# Minibinder design against a Hyphomicrobiales response regulatory domain-containing protein

Target sequence: MEPAKAPLVFRWMKPRGEILNRPVVLLVEDEPLVRLTQVDILREAEFWVLEAQDADEAFDILKARPEINVVLTDVDMPGSIDGFEFARLVRQGWPEVAVLVISGKTSPGPGDLPQGAHFLHKPVRSATLTEVLQQIIPTKASPA

Starting binder: SAAGRRRKVKAVVREFLPAADELAERHLAGSEEAKRKLRRVISQLFVAAYYGYFTPAEVERLLRLNRILNQ

A model of the two together, with the target as the first chain:
């Protein structure tokens, strides 16, 4: 398995053609079958998809790839922080990047979601997922 | 293509089923590690089933694996 090579390849290569019209999603998902399934759904909807397996990898990719428009994560991701805290940190460090958090168990309480972070209950239909992602991506002209 | 991507996902999904069968056997033999791994695999398989990657027979097989997990 060569998972460590994928981020380096994405760092060096821009997607074919300028991605000014194709939104870029960073998918944070540690379960390989769920990740594969969600990548398939997102690519079918014409997103450019970057993948991270945990928060540390996601932060590394966010630092390296300013074209990311939205982060998609599960609140129940394993590791030191949950998806709500991850969303908070992303919004603090990258205020231009929207965040969508998905959960089957926990609804956000007051203050759990920062500004620019959004929530959907699992299970989420493919069409709903992609429509919400398109809706929450900021309509910024460009990062200047 | 869309059809090509879906075929690749289905192939990977189907590889997980035999792995789940092996974990189920080890779980029934008393392995707590196998139980934890089986739960994670089954959870992922339910996501794939929700998105339509399984035949009805494969969904039934998944439901049987889930019953084994909870024994």

All structures and binding effects described here were predicted by computation rather than measured in a laboratory.

## The target surface from Glu31 to Glu44 and the Pro123 loop

The first mutant combined the binder edits R5Y, V9I and Q44Y. Arg5 had formed a salt bridge with target Asp40, Val9 had rested against target Leu36 and Asp40, and Gln44 had hydrogen-bonded to target Glu31 and the Leu33 backbone. Predicted binding was greatly reduced, so the starting binder remained the parent sequence. No reliable complex emerged, perhaps because tyrosine could reproduce neither arginine's charge nor glutamine's hydrogen-bond geometry.

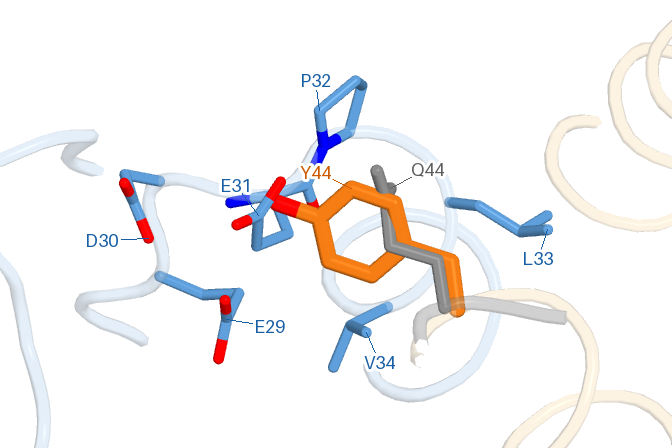
Q44Y overlaid on the parent pose near target Glu31, Leu33 and Val34, with the old side chain gray, the new one orange and target residues blue. Each close-up shows one of several predicted models, with close polar atoms joined by dashes; only those that persist from model to model count as bonds in the text.

V12M and Y50F changed a valine on binder helix 1 that touched target Leu36 and a tyrosine on helix 2 that lay against the target's Pro123, Val124 and Arg125 loop. The predicted effect was strongly positive, and this became the parent sequence. Met12 reached target Pro32 and Leu33 as well as Leu36, while Phe50 kept the loop contacts without a hydroxyl. The longer side chain at position 12 may have covered more nonpolar surface, though neither edit was tested alone.

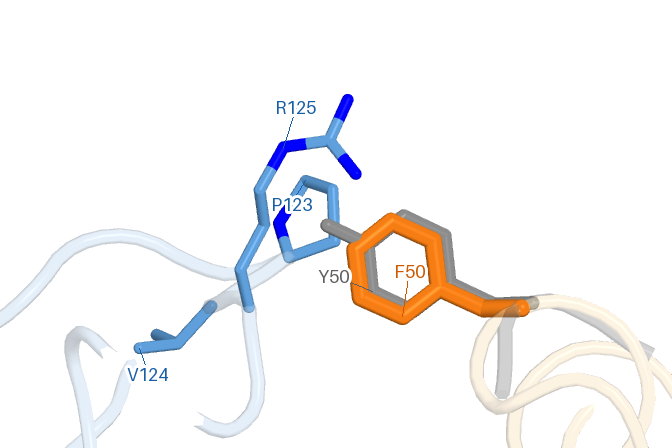
Y50F beside target Pro123, Val124 and Arg125.

Next came R5G, R6F and Y51V. In the parent sequence, Arg5 paired with target Asp40 and Glu44, and Arg6 grazed Asp40. Binder Tyr51 contacted target Thr37, Ile41 and Ser126 and hydrogen-bonded to the Val124 backbone. Predicted binding was sharply reduced. The binder could not be placed with confidence, plausibly because glycine removed the salt bridges and valine lacked tyrosine's reach and hydroxyl.

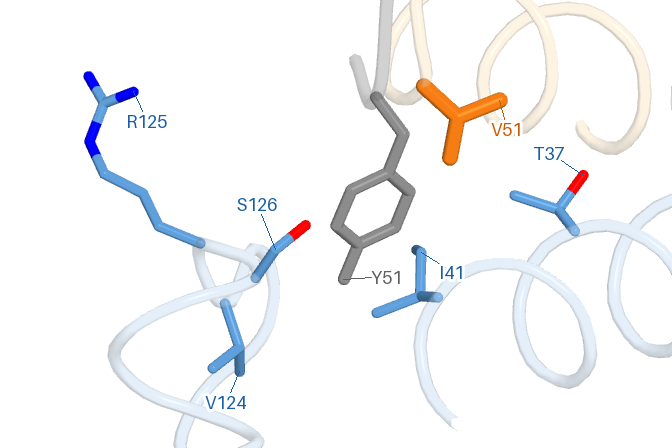
Y51V overlaid on the parent pose near target Thr37, Ile41 and Val124.

R5E, R6K and V13F altered the same two arginines near target Asp40, plus a valine touching target Leu33. The predicted effect was strongly negative, with no dependable bound structure. Binder Glu5 may have been repelled by target Asp40 and Glu44, and Phe13 may have been too bulky.

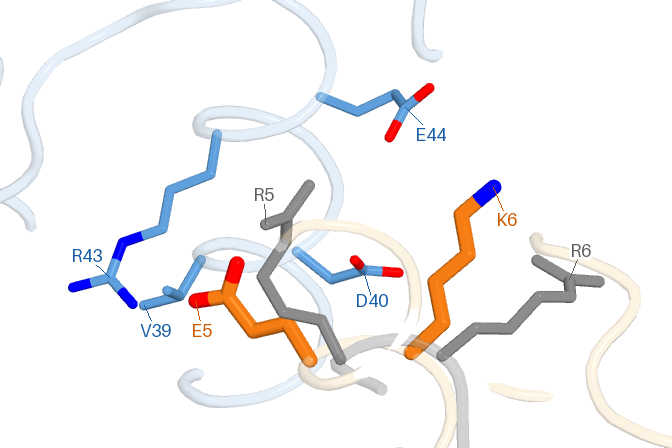
R5E and R6K overlaid on the parent pose near target Asp40, Arg43 and Glu44.

R5H and R6L replaced only the salt-bridging arginine and its lightly engaged neighbor. Predicted binding was again much reduced. His5 touched target Val39 and Asp40 without forming salt bridges, Leu6 grazed Asp40, and binder Lys8 gained contact with target Leu36. Losing the long, positively charged side chain at position 5 was the likeliest cause, although R6L could have contributed.

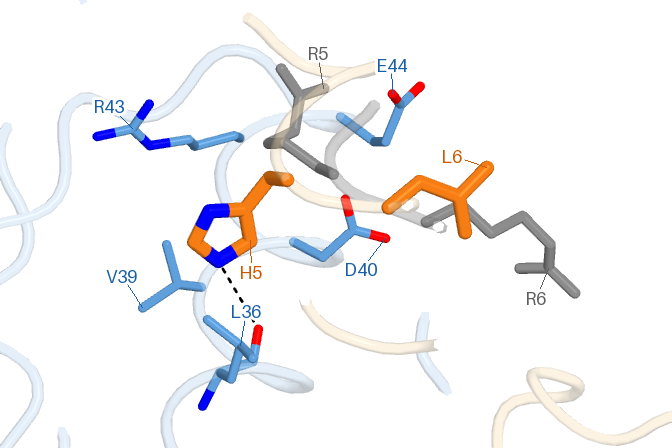
R5H and R6L near target Val39, Asp40 and Glu44.

## The nonpolar patch around target Leu33, Val34 and Leu36

R6W, V9L and F50S changed binder residues that had, respectively, skimmed target Asp40, touched Leu36 and covered the Pro123 loop. The predicted effect was strongly negative. No trustworthy complex was found, but serine would probably have left much of the loop uncovered, and the larger residues might have crowded the helix 1 contact.

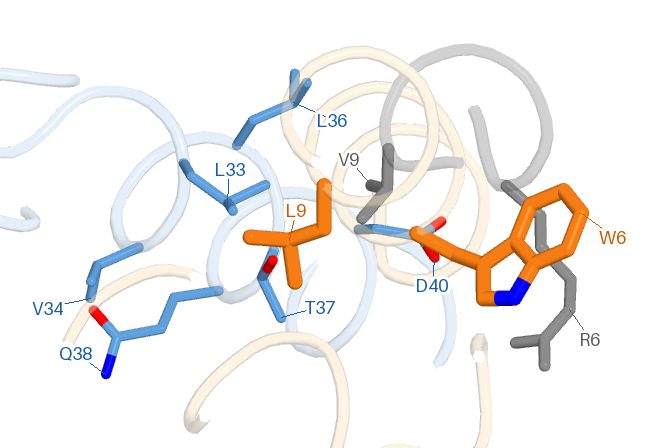
V9L and R6W overlaid on the parent pose near target Leu36, Thr37 and Asp40.

L45N and Y51N replaced a leucine lying against target Leu33 and the tyrosine spanning target Thr37, Ile41 and Val124. Predicted binding was greatly reduced, and the binder's placement was uncertain. Small, polar asparagines were presumably poor substitutes for side chains that buried nonpolar surface.

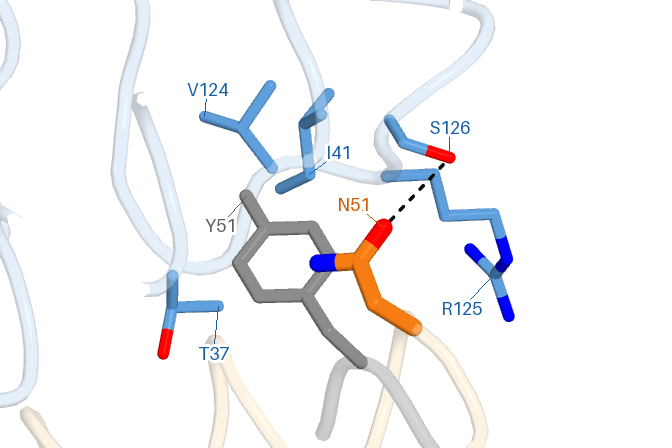
Y51N near target Thr37, Ile41 and Val124.

V13W and F16Y enlarged two binder residues that both touched target Leu33. A large negative predicted effect followed, without a convincing bound arrangement. Tryptophan may have overfilled the space at position 13, as suspected for phenylalanine, though the new hydroxyl at position 16 could also have mattered.

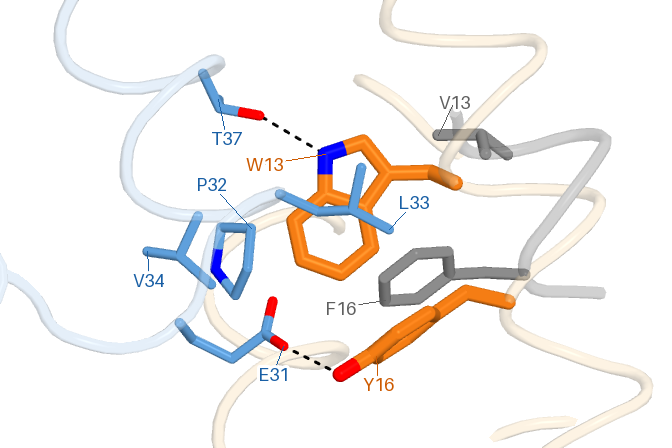
V13W and F16Y around target Pro32, Leu33 and Val34.

The next mutant carried M12R, R39E and F54L. Met12 had touched target Pro32, Leu33 and Leu36, whereas binder Arg39 and Phe54 had no consistent target contact. Predicted binding was improved, and all three edits entered the parent sequence. Arg12 lost target Pro32 but stayed against both leucines, probably through the nonpolar stem of its side chain. These contacts did not explain the gain.

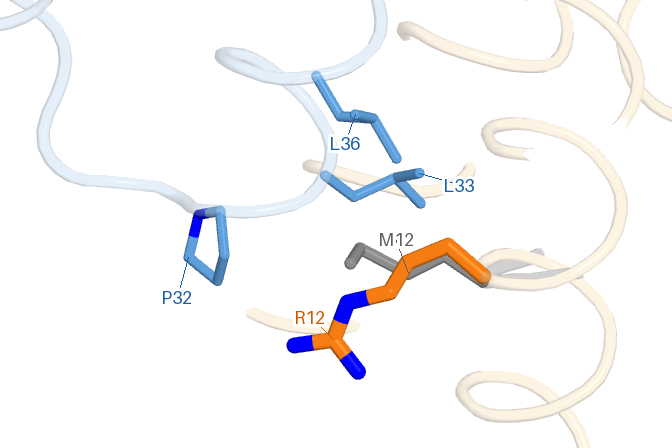
M12R beside target Pro32, Leu33 and Leu36.

V47A shortened a side chain touching target Val34, while L63E changed a helix 3 residue with no lasting target contact. Predicted binding was essentially unchanged, and the parent sequence was kept. Ala47 only brushed target Val34, and binder Arg5 lost its packing against target Asp40, suggesting that neither packing contact was critical.

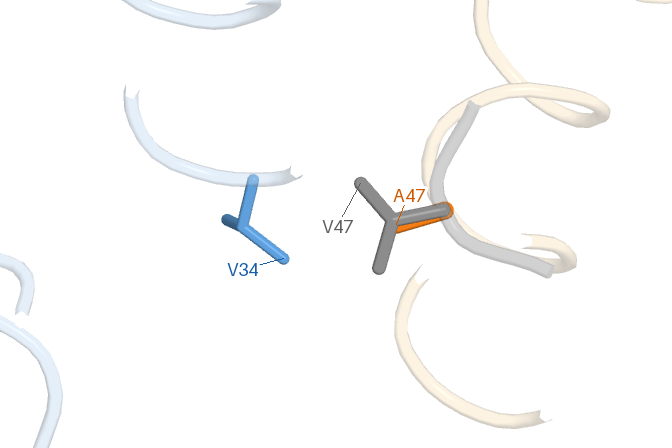
V47A beside target Val34.

## Binder positions outside the contact surface

K10E, D21E and K37A altered residues on binder helices 1 and 2 that did not consistently reach the target. The predicted effect was about neutral, and the edits were not carried forward. The new residues also stayed off the interface, which probably explained the tolerance.

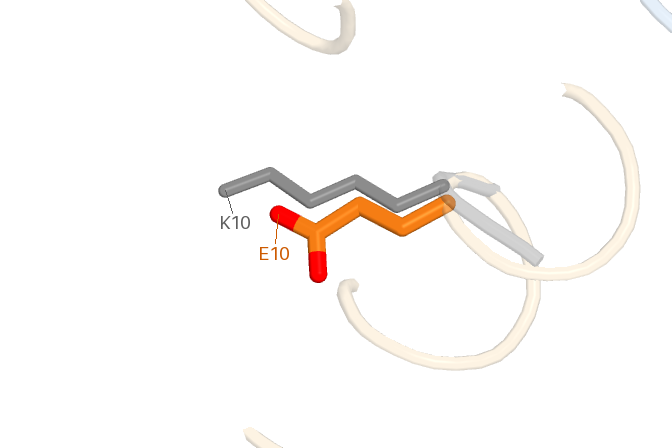
K10E, with no target residue close enough to show.

P18D, V59I and L63E likewise changed positions without regular target contact, on helices 1 and 3. Predicted binding was improved, making this the parent sequence. None of the new residues engaged the target, so their contacts offered no explanation. Replacing a helical proline may have steadied helix 1, but that edit was not isolated.

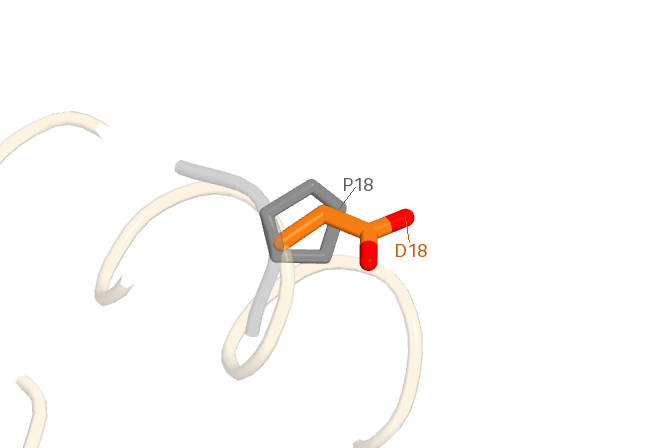
P18D, with no target residue near enough to draw.

## The hydrogen-bond sites at target Val124 and Glu31

R6I, V9M and Y51L came next. Arg6 had grazed target Asp40, and Val9 had sat against target Leu36, Thr37 and Asp40. Binder Tyr51 had touched target Thr37 and Ile41 while bonding to the Val124 backbone. The predicted effect was strongly negative, leaving no reliable complex. Leucine's inability to make that hydrogen bond may have mattered, as may methionine's extra length.

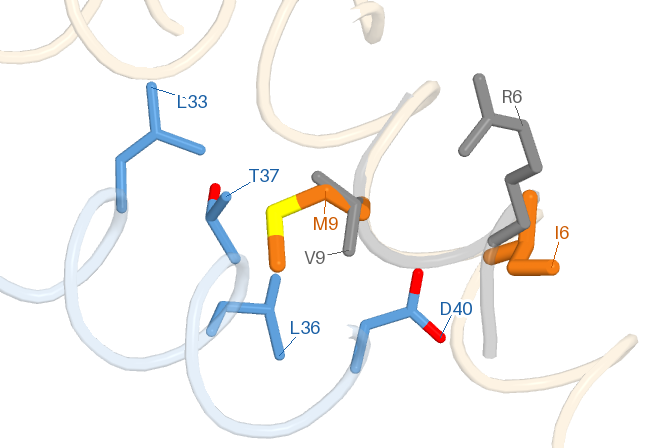
V9M and R6I overlaid on the parent pose near target Leu36, Thr37 and Asp40.

R40S, F50W and Y51T changed a binder arginine that just reached target Glu31 and both aromatic residues facing the target's Pro123 loop. Predicted binding was reduced, though less severely than in the preceding mutant. Ser40 still skimmed target Glu31, but binder Gln44 lost its hydrogen bond there. Trp50 kept target Pro123 and Arg125, and Thr51 kept only target Ile41. Both had lost target Val124, including the backbone hydrogen bond, which likely contributed.

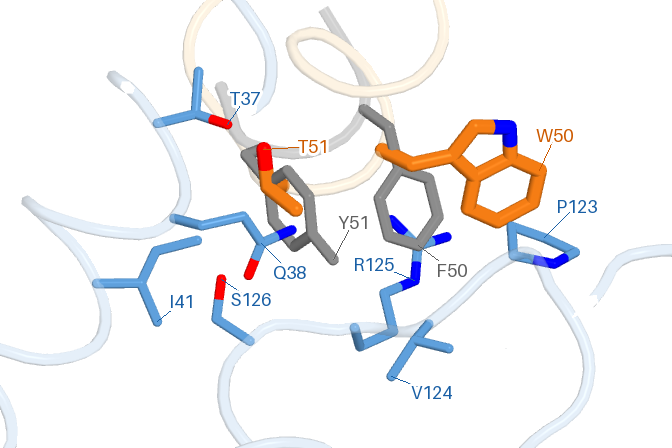
Y51T and F50W near target Ile41, Pro123, Val124 and Arg125.

A2E and Q44Y replaced an alanine at the edge of target Asp40 and Glu44 and the glutamine bonded to target Glu31 and the Leu33 backbone. Predicted binding was greatly reduced, and the bound geometry was unclear. Tyrosine may not have fitted the glutamine site, and binder Glu2 may have been repelled by the acidic patch.

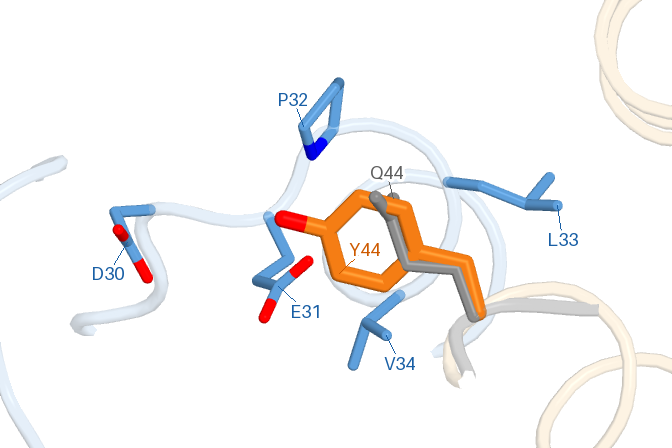
Q44Y overlaid on the parent pose near target Glu31, Leu33 and Val34.

R6N and Q44M changed the arginine brushing target Asp40 and the same hydrogen-bonding glutamine. The predicted effect was strongly negative. Asn6 still brushed Asp40, and Met44 lay against target Glu31, Pro32, Leu33 and Val34 but made neither hydrogen bond. This suggested that filling the site could not replace glutamine's polar interactions.

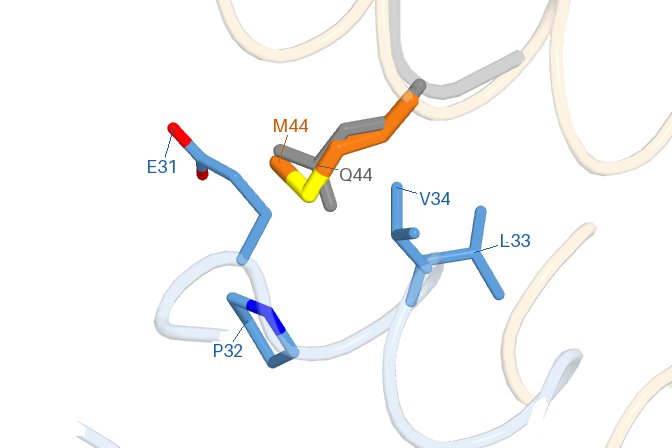
Q44M beside target Glu31, Pro32, Leu33 and Val34.

F16R, A48S and F50I altered two binder residues touching target Leu33 and the ring covering the target's Pro123 loop. Predicted binding was sharply reduced, with no credible placement of the binder. Polar groups may have disrupted the nonpolar enclosure of target Leu33, and isoleucine may have covered the loop less well.

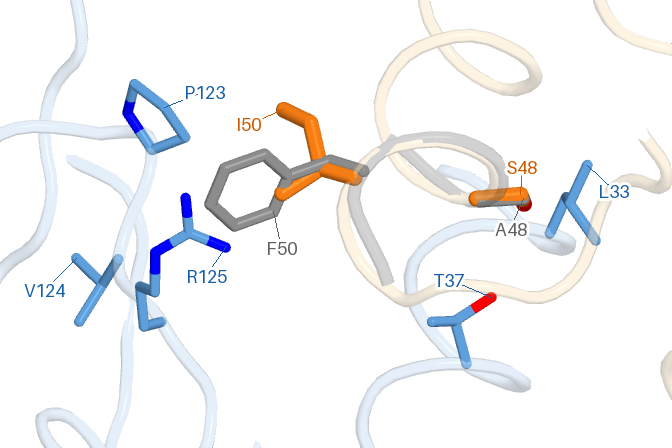
F50I and A48S overlaid on the parent pose near target Leu33, Pro123 and Val124.

## The whole interface

The best design carried V12R, P18D, R39E, Y50F, F54L, V59I and L63E. Its modelled interface was confident, and predicted binding was greatly improved over the start.

Final binder: SAAGRRRKVKARVREFLDAADELAERHLAGSEEAKRKLERVISQLFVAAFYGYLTPAEIERLERLNRILNQ

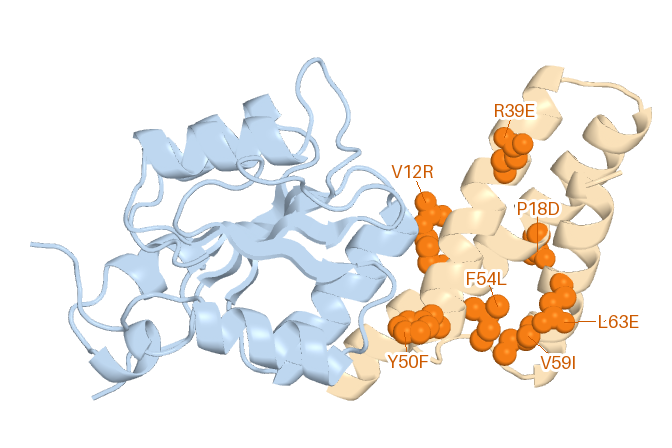
The final complex, with the target pale blue, the binder pale orange and side chains that differ from the start as orange spheres.

The predictions favored a nonpolar enclosure for target Leu33, built from binder Val13, Phe16, Leu45 and Ala48. Target Leu36 was best served by a compact Val9 and a long side chain, methionine or arginine, at binder position 12. Around this core, they favored binder Arg5 opposite target Asp40 and Glu44, binder Gln44 bonding to target Glu31 and the Leu33 backbone, and binder Phe50 and Tyr51 against the target loop, with the tyrosine bonding to the Val124 backbone. Binder Tyr53 also hydrogen-bonded to target Asp40 but was never varied.

Because edits always came in groups, rules for single positions remain inferences. The predictions argued against removing the positive charge at binder position 5, losing the hydrogen bonds at 44 or 51, enlarging 9 or 13, dropping the ring at 50, or putting polar side chains at 16, 45 or 48.